The target was a peptidyl-prolyl cis-trans isomerase from a flowering plant (Mesangiospermae): MPSSSSRSGAGGDKVKASHILIKHQESRRKFSWKDPEGRVISNTTKEAAVSQLKSIREDIVSGKAKFQDIAATHSHCSSAKRGGDLGSFGKGQMQKPFEEATFALKVGEISDIVETESGVHIILRTA

The starting binder was a 121-residue nanobody (VHH): EVQLVESGGGVVQPGGSLRLSCAASGFTFSDYIMSWVRQAPGKGPEWVSSINNSGSSALYADSVKGRFTISRDNSKNTLYLQMNSLRPEDTALYYCARDDEVRQPVFLDVSSQGTLVTVSS

Folding the sequences together gives this model.
């Protein structure tokens, strides 16, 4: 595999990922494109959001649903409009728990539930 | 190409007011949560405020709550920050940015030079 002579900040330190975000009443921003007034988010406990996302993860891992389809309909992130795609990013750019989980994944792997200040996520590493 | 152009900065006395504008082009403005971020001399970037896609709901840093009002006009692709009761600690370079839910506020996509606000005491 060819690589540049530069250190870890070069193209080898970037990942590409998609995610599904479910917000809850403890999220730092209690609104989203699908809940502009935040009425549902403000009445969703963290535990309910985690339970919902676990069910979603089981459906995806078992092959009953496709990640991109669920992201488009259920994710509270604006990336839902791109099937959950966040594009490429390097270290230092994302919230720390999100970054750490993503860099630990193999390409094609889906994370366990990841909690950030934004809400709860599952992450699919695509490159 | 994505462009964000801030304006409305200047020099003002403590207690004064300024209204910042951010003209957006090159993307569907109404698809994005928008944010204001500022960077004071000798300090790291600080998140100031965010507003949802429609402009119906907003959030503020504790340091500006009650003094600043974020708004947007999606028909004009423009974001605003009304700053009242300005204090010397509000002195900073102000940027608007498209927000996403996972990036650190200091790494929000900023594609502009910002507008300078100086509050002299």
């Amino acid at each position: 595999m060819p690589s540049s002579s530069s250190r870890s900040g070069a193209g080898g330190d970037k990942v590409k990922a998609s995610h599904i975000l479910i917000k809850h009443q403890e999220s730092r921003r209690k609104f989203s494109w699908k809940d502009p007034e935040g009425r549902v988010i403000s009445n969703t406990t963290k535990e309910a959001a985690v339970s919902q996302l676990k069910s979603i993860r089981e459906d995806i891992v078992s092959g009953k649903a496709k990640f991109q389809d669920i992201a488009a309909t259920h994710s509270h992130c604006s990336s839902a409009k791109r099937g959950g795609d966040l594009g490429s990013f390097g270290k230092g750019q994302m919230q720390k728990p999100f970054e750490e989980a993503t860099f630990a994944l193999k390409v094609g792997e889906i994370s366990d539930i990841v909690e950030t200040e934004s809400g709860v996520h599952i992450i699919l590493r695509t490159a | 190409e994505v462009q964000l152009v801030e304006s409305g900065g200047g020099v003002v006395q403590p207690g004064g007011s300024l209204r910042l504008s951010c003209a957006a082009s090159g993307f569907t403005f109404s698809d994005y949560i928008m944010s204001w971020v500022r960077q004071a001399p000798g300090k790291g970037p600080e998140w100031v405020s965010s507003i949802n896609n429609s402009g119906s709901s907003a959030l503020y840093a504790d340091s500006v709550k009650g003094r600043f009002t974020i708004s947007r006009d999606n028909s004009k692709n423009t974001l605003y920050l009304q700053m009242n009761s300005l204090r010397p600690e509000d002195t900073a370079l102000y940027y608007c940015a498209r927000d996403d839910e996972v990036r650190q506020p200091v790494f929000l996509d900023v594609s502009s030079q910002g507008t300078l606000v100086t509050v002299s005491s």

The target site combined a largely hydrophobic patch (Leu21, Leu86, Met94, Phe98) with basic loop residues (Lys23, Arg28, Arg29), a loop surface around Phe31 and Pro36, and accessible backbone from Gln93 to Gln95. Numbering is sequential along each chain and follows no antibody scheme. All structures and binding outcomes were predicted, not measured.

## Variant 1: S54V/S56Y

S54V/S56Y was predicted to be a neutral change from the starting design, which remained the current lead. Binder Ser54 had no stable partner, whereas Val54 rested against target Pro36. Tyr56 gave up the serine's hydrogen bond to target Glu37 and only grazed that residue. The added packing may have offset the lost bond.

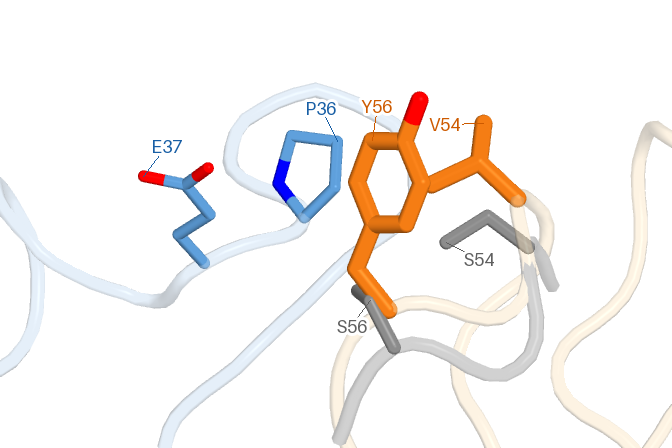
S54V/S56Y near target Pro36 and Glu37, with old side chains in gray, new ones in orange and target residues in blue. In every panel, a dashed line is a polar contact in that particular model; only those that persist from model to model count as bonds in the text.

## Variant 2: S57R/V102S

Following S57R/V102S, the binder was predicted to bind about as strongly as before, and neither replacement was kept. Arg57 reached further than serine, packing against target Phe31 and hydrogen-bonding to the Glu37 backbone. Ser102 lost the valine's contact with target Met94 but bonded to His19, while retaining Leu86, Phe98 and the backbone pairing with Gln95. These gains and losses apparently balanced.

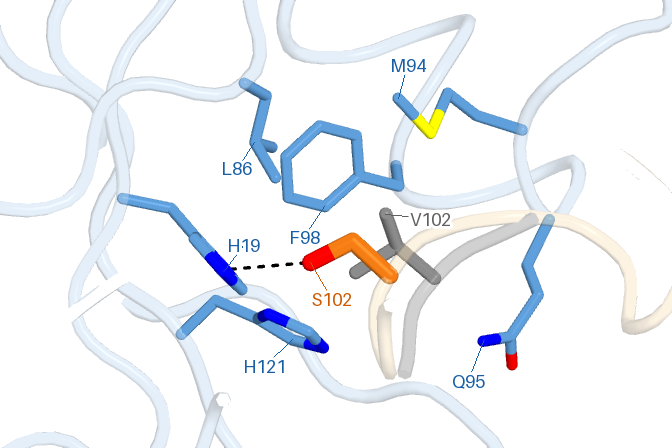
V102S among target His19, Leu86, Met94, Gln95 and Phe98.

## Variant 3: I33V/D99Y

In terms of predicted binding, I33V/D99Y was neither a gain nor a loss, and the current lead stood. The shorter Val33 no longer reached target Phe31. Tyr99 exchanged a salt bridge with target Arg29 for packing, and binder Trp47 also met that arginine. Aromatic rings pack well against arginine, which may have compensated.

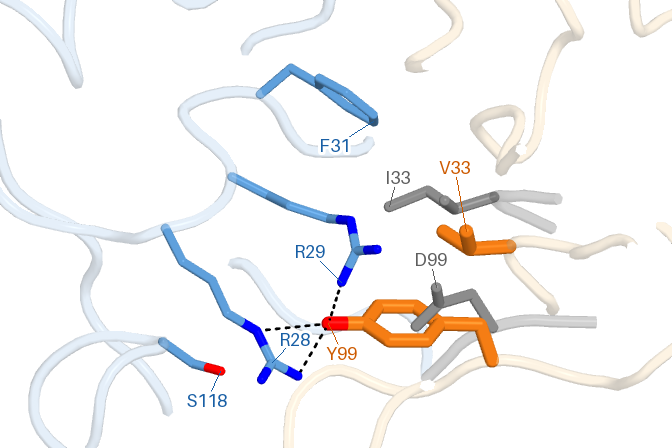
I33V/D99Y with target Arg28, Arg29, Phe31 and Ser118.

## Variant 4: S56M/E101Y

Compared with the current lead, S56M/E101Y was predicted to bind worse and was dropped. No reliable binding pose emerged. Binder Ser56 had bonded to target Glu37, while Glu101 had formed a salt bridge with target Lys23 and packed against Leu21 and Cys77. A bulky, neutral ring plausibly suited this basic region poorly, although the replacements were not tested separately.

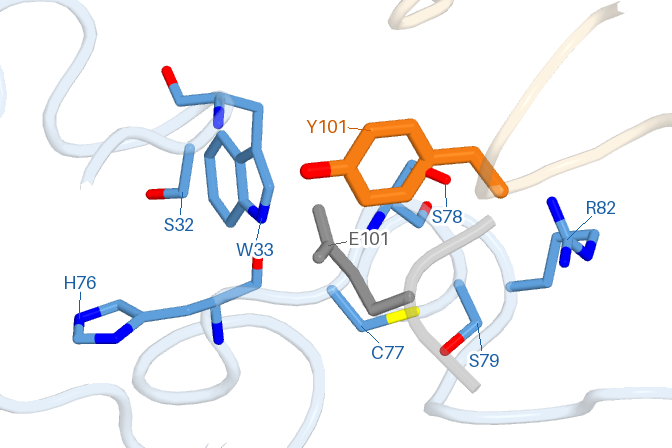
E101Y, laid onto the earlier design's pose, near target Trp33, His76, Cys77 and Ser78.

## Variant 5: N52M/E101D

N52M/E101D raised the predicted affinity, and this variant became the current lead. Met52 gave up the asparagine's hydrogen bond to the target Pro36 backbone but lay across Phe31, Ser32, Trp33 and Pro36. Asp101, one methylene shorter than glutamate, kept the salt bridge to target Lys23 and added one to Arg29, which also gained a hydrogen bond with binder Ser50. Broader loop packing, better charge pairing or both could account for the gain.

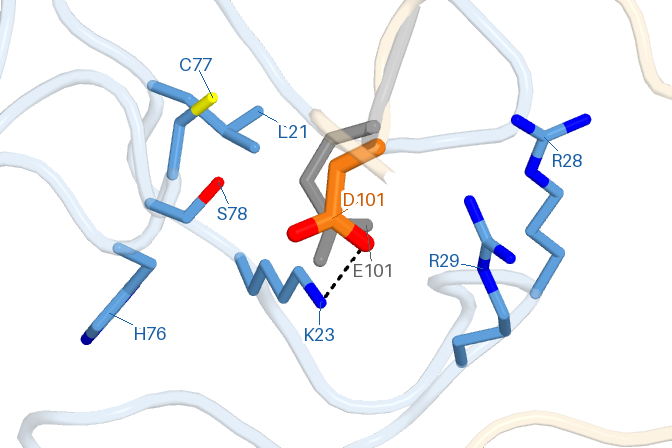
E101D with target Leu21, Lys23, Arg28, Arg29 and Cys77.

## Variant 6: S54T/Q104P

With S54T/Q104P in place, the binder was expected to bind as before, and the current lead was retained. Neither serine nor threonine at binder position 54 made a lasting contact. Pro104, which lacks a backbone NH, lost the glutamine's hydrogen bonds to target Gln93 and Met94 but packed against Met94 and Gln95. Elsewhere, binder Asp31 gained a salt bridge to target Lys81, while binder Asp100 and Arg103 lost contact with target Leu86.

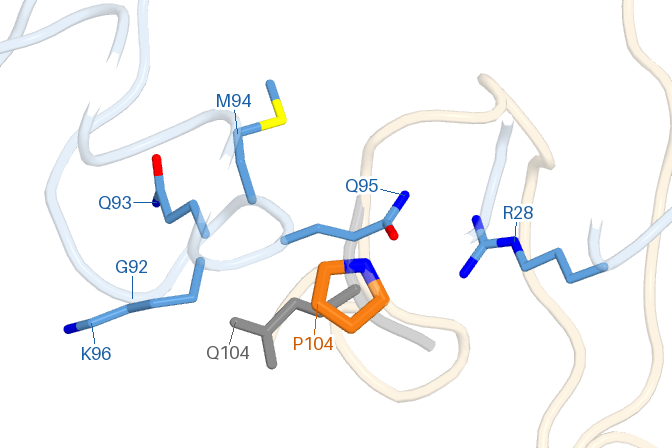
Q104P beside target Arg28, Gln93, Met94 and Gln95.

## Variant 7: D31Y/R103D

D31Y/R103D was a major predicted setback and was discarded. The binder could not be placed with confidence. Its Asp31 had touched target Lys81, and its Arg103 had packed against target Met94 and hydrogen-bonded with Arg28 and the Leu86 backbone. A short, acidic residue at 103 may have been unable to supply that packing, but Tyr31 could also have contributed.

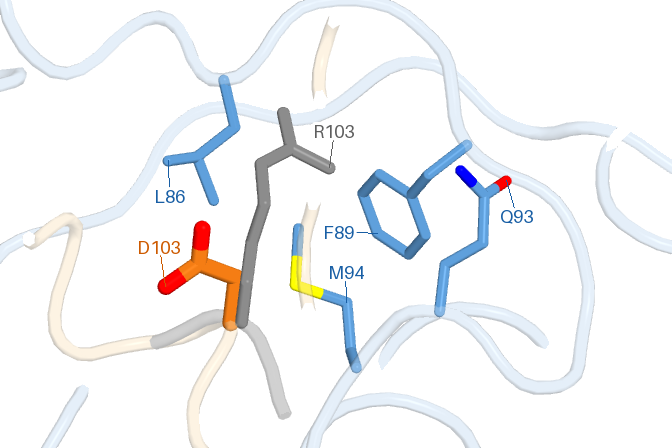
R103D near target Leu86, Phe89, Gln93 and Met94.

## Variant 8: D100H/V102A

Following D100H/V102A, the binder was predicted to bind much more strongly, and both replacements were carried forward. Binder Asp100 had touched target Leu86, whereas His100 covered both Leu86 and Met94. Ala102 shed the valine's contacts with target His19, Leu86, Met94 and His121, keeping Phe98 and the backbone pairing with Gln95.

A ring probably suited this hydrophobic patch better than a carboxylate, and alanine may have let the loop settle: binder Asp101 now touched target Cys77, and the binder's Arg103 backbone bonded to target Gln95. Neither replacement could be credited alone.

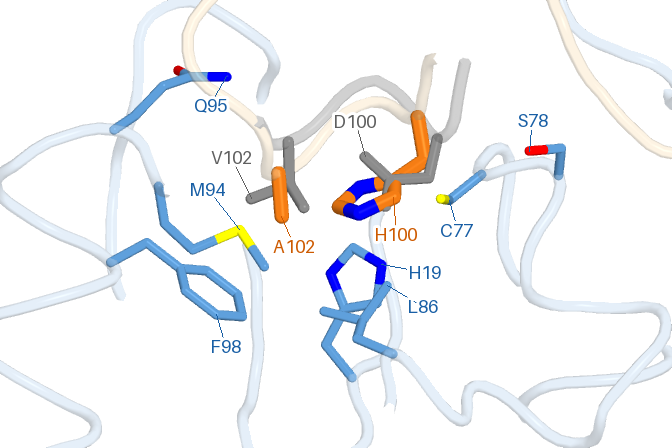
D100H/V102A among target His19, Leu86, Met94, Gln95 and Phe98.

## Variant 9: A102N/F107N

For predicted binding, A102N/F107N was a large step backward from the current lead and was not kept. Asn102 hydrogen-bonded to target His19 but lost the alanine's contact with Phe98, and Asn107 lost the phenylalanine's packing against target Gln93. Binder Ile33 and Ser50 also disengaged from target Arg29. Because serine at 102 had been tolerated in variant 2, lost packing seemed a likelier cause than polarity alone.

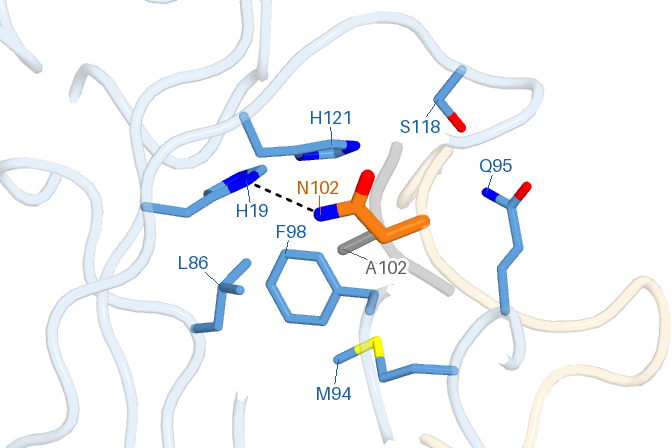
A102N with target His19, Gln95, Phe98 and His121.

## Variant 10: H100F/Q104R

Against the current lead, H100F/Q104R was computed to bind worse and was set aside. Phe100 lost the histidine's contacts with target Leu86 and Met94 and only brushed Arg29, Ser78 and Arg82, so a more hydrophobic ring did not ensure packing. Arg104 preserved most of the glutamine's contacts but brought a positive charge near target Lys96. Either effect could have been costly.

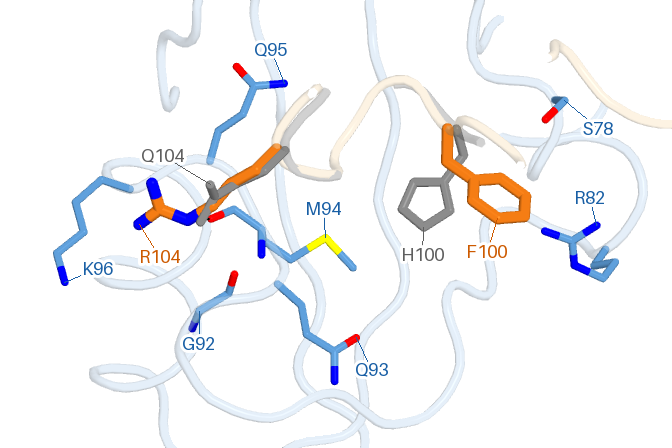
H100F/Q104R with target Ser78, Arg82, Gln93, Met94 and Lys96.

## Variant 11: Q104P/F107Y

Q104P/F107Y increased the modelled affinity and gave the new current lead. Pro104 kept contact with target Met94 but lost the glutamine's hydrogen bonds to the Gly92–Met94 backbone, and Tyr107 touched target Gln93 more lightly than phenylalanine had. Binder Arg103, however, gained hydrogen bonds with target Arg28 and Gln93 and packing against Met94.

Proline may have stabilized a useful loop shape. Yet Q104P had been part of a neutral pair in variant 6, so any benefit appeared to depend on Tyr107 or the intervening replacements.

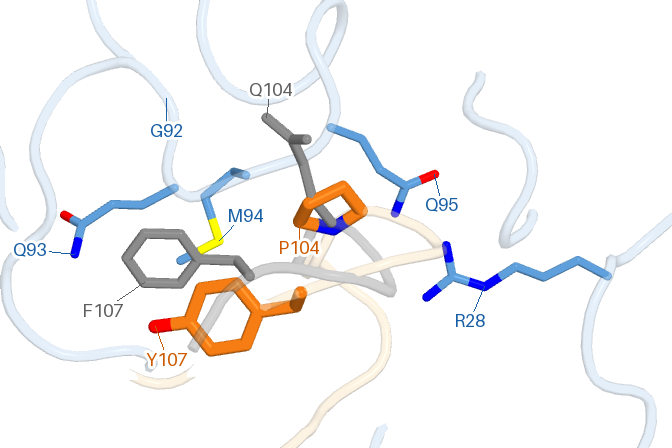
Q104P/F107Y beside target Arg28, Gly92, Gln93 and Met94.

## Variant 12: H100D/D101E

Once H100D/D101E was introduced, the binder was predicted to bind far more loosely, and this return to two starting residues was rejected. Asp100 kept target Leu86 but lost Met94, while Glu101 reproduced the contacts of Asp101. Binder Ile33, Met52 and Ser57 lost packing against target Arg29, Pro36 and Phe31, respectively. The longer acid may have shifted the binder, or the charge at 100 may have suited the hydrophobic patch poorly.

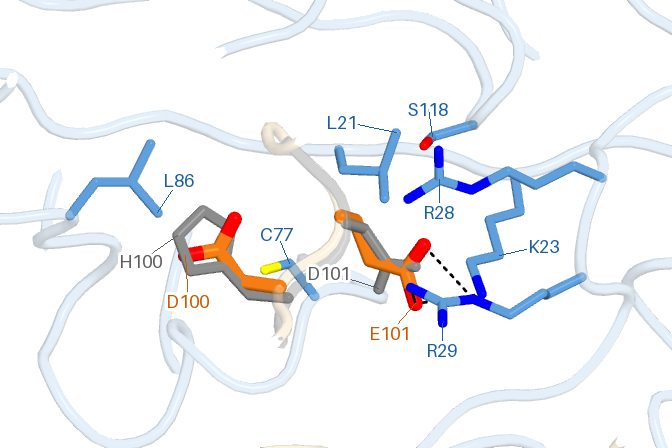
H100D/D101E with target Leu21, Lys23, Arg29, Cys77 and Leu86.

## Variant 13: D31L/D101R

D31L/D101R was a severe predicted setback, leaving the current lead unchanged. No dependable complex was obtained. Binder Asp31 had only skimmed the target, whereas Asp101 had bridged target Lys23 and Arg29. Placing a long, positive side chain between those basic residues was the likelier cause, though it was not isolated.

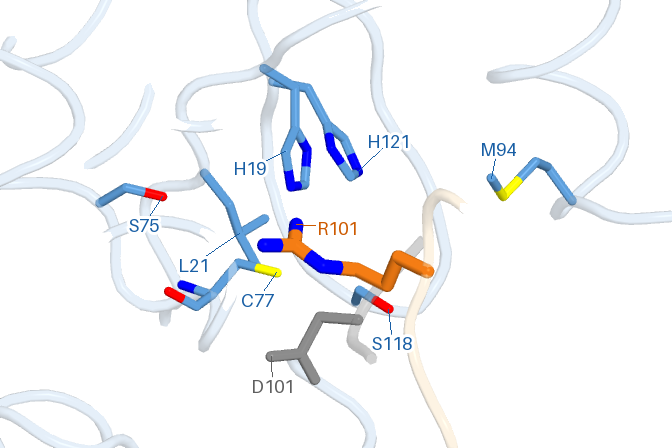
D101R, laid onto the earlier design's pose, near target His19, Leu21, Cys77 and His121.

## Variant 14: D101Q/A102T

Following D101Q/A102T, the binder was expected to bind much more weakly, and neither replacement was retained. Its placement was too uncertain to assign contacts. Gln101 lacked the charge that had paired with target Lys23 and Arg29, and Thr102 added a polar branch where alanine had met target Phe98. Since valine and serine had both been accommodated at 102 in earlier designs, charge loss was the more plausible explanation.

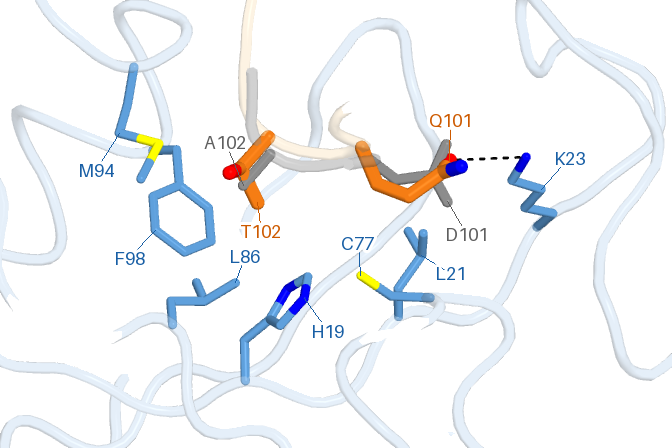
D101Q/A102T with target Leu21, Lys23, Cys77, Met94 and Phe98.

## Variant 15: Y32E/S50Q

In terms of predicted binding, Y32E/S50Q fell far behind the current lead and was dropped. Binder Glu32 formed a salt bridge with target Arg82, which tyrosine had scarcely reached. Gln50 kept the serine's hydrogen bond to target Arg29 and added packing. These local contacts did not explain the decline. As in variant 12, however, binder Ile33, Met52 and Ser57 lost packing along the target's Arg29–Pro36 loop, suggesting an unfavorable shift.

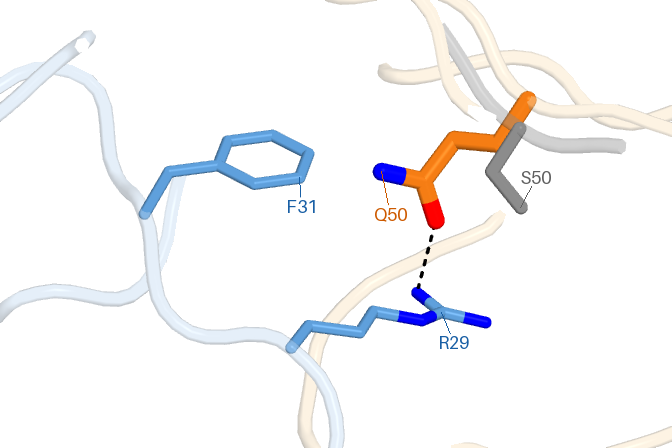
S50Q beside target Arg29 and Phe31.

## Variant 16: A102W/R103N

A102W/R103N sharply lowered the predicted affinity and was not carried forward. No well-defined binding mode was found. Tryptophan was probably too large for the space that binder Ala102 had occupied beside target Phe98. Asn103 also removed the long arginine side chain that had lain against target Met94 and bonded to the Gln93 backbone.

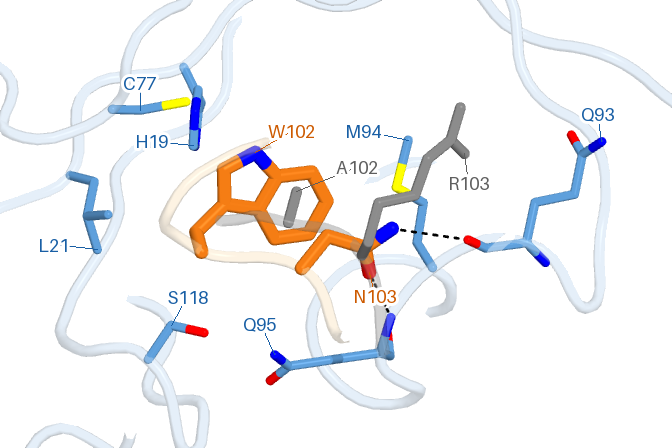
A102W/R103N with target His19, Leu21, Gln93, Met94 and Gln95.

## Variant 17: S57E/R103L

With S57E/R103L in place, the binder was predicted to bind more loosely, and the current lead stood. Glu57 packed against target Phe31 and Pro36 but lost the serine's hydrogen bond to the Pro36 backbone. Leu103 preserved the arginine's main-chain bonds and its packing against target Met94, but its side chain could not bond to the Gln93 backbone. Either missing hydrogen bond may have mattered, as may the lost contact between binder Met52 and target Pro36.

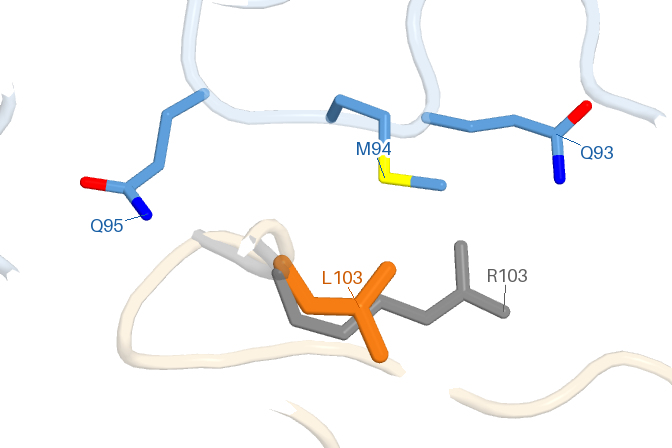
R103L beside target Gln93, Met94 and Gln95.

## Overall design and target preferences

The best design was variant 11, which carried N52M/D100H/E101D/V102A/Q104P/F107Y and was predicted to bind far better than the start, with a confidently modelled interface.

Its sequence was: EVQLVESGGGVVQPGGSLRLSCAASGFTFSDYIMSWVRQAPGKGPEWVSSIMNSGSSALYADSVKGRFTISRDNSKNTLYLQMNSLRPEDTALYYCARDHDARPPVYLDVSSQGTLVTVSS

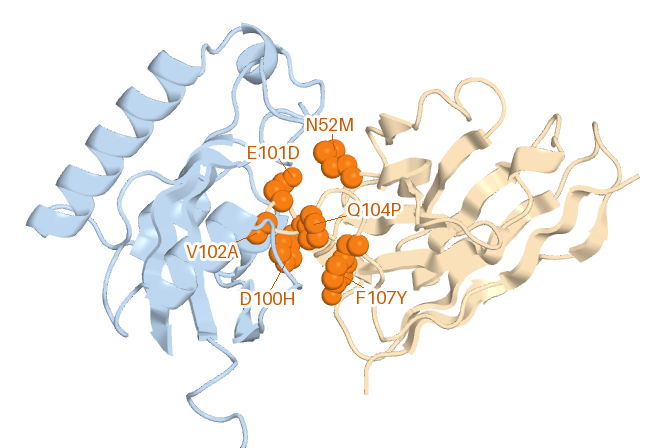
The final complex, with the target in pale blue, the binder in pale orange and side chains that differ from the start as orange spheres.

Because replacements were made in pairs, preferences at single positions remain inferences. The predictions favored an interface centered on binder residues 99–104. Position 101 called for an acid, preferably aspartate, between target Lys23 and Arg29. It was best flanked by His100 against target Leu86 and Met94, and by a small Ala102 that touched target Phe98 and paired its backbone with Gln95. Binder Arg103 supplied both packing and hydrogen bonding, while Pro104 was favored together with Tyr107.

A second region held the target's Arg29–Pro36 loop. There, binder Asp99 and Ser50 offered polar partners to target Arg29, binder Ile33, Met52 and Leu59 provided hydrophobic packing, and binder Ser57 bonded to the target Pro36 backbone. The predictions disfavored variants with a neutral or positive residue at 101, aspartate or phenylalanine in place of His100, asparagine, threonine or tryptophan at 102, or loss of Arg103. They also argued against adding a local contact at the cost of packing along this second region.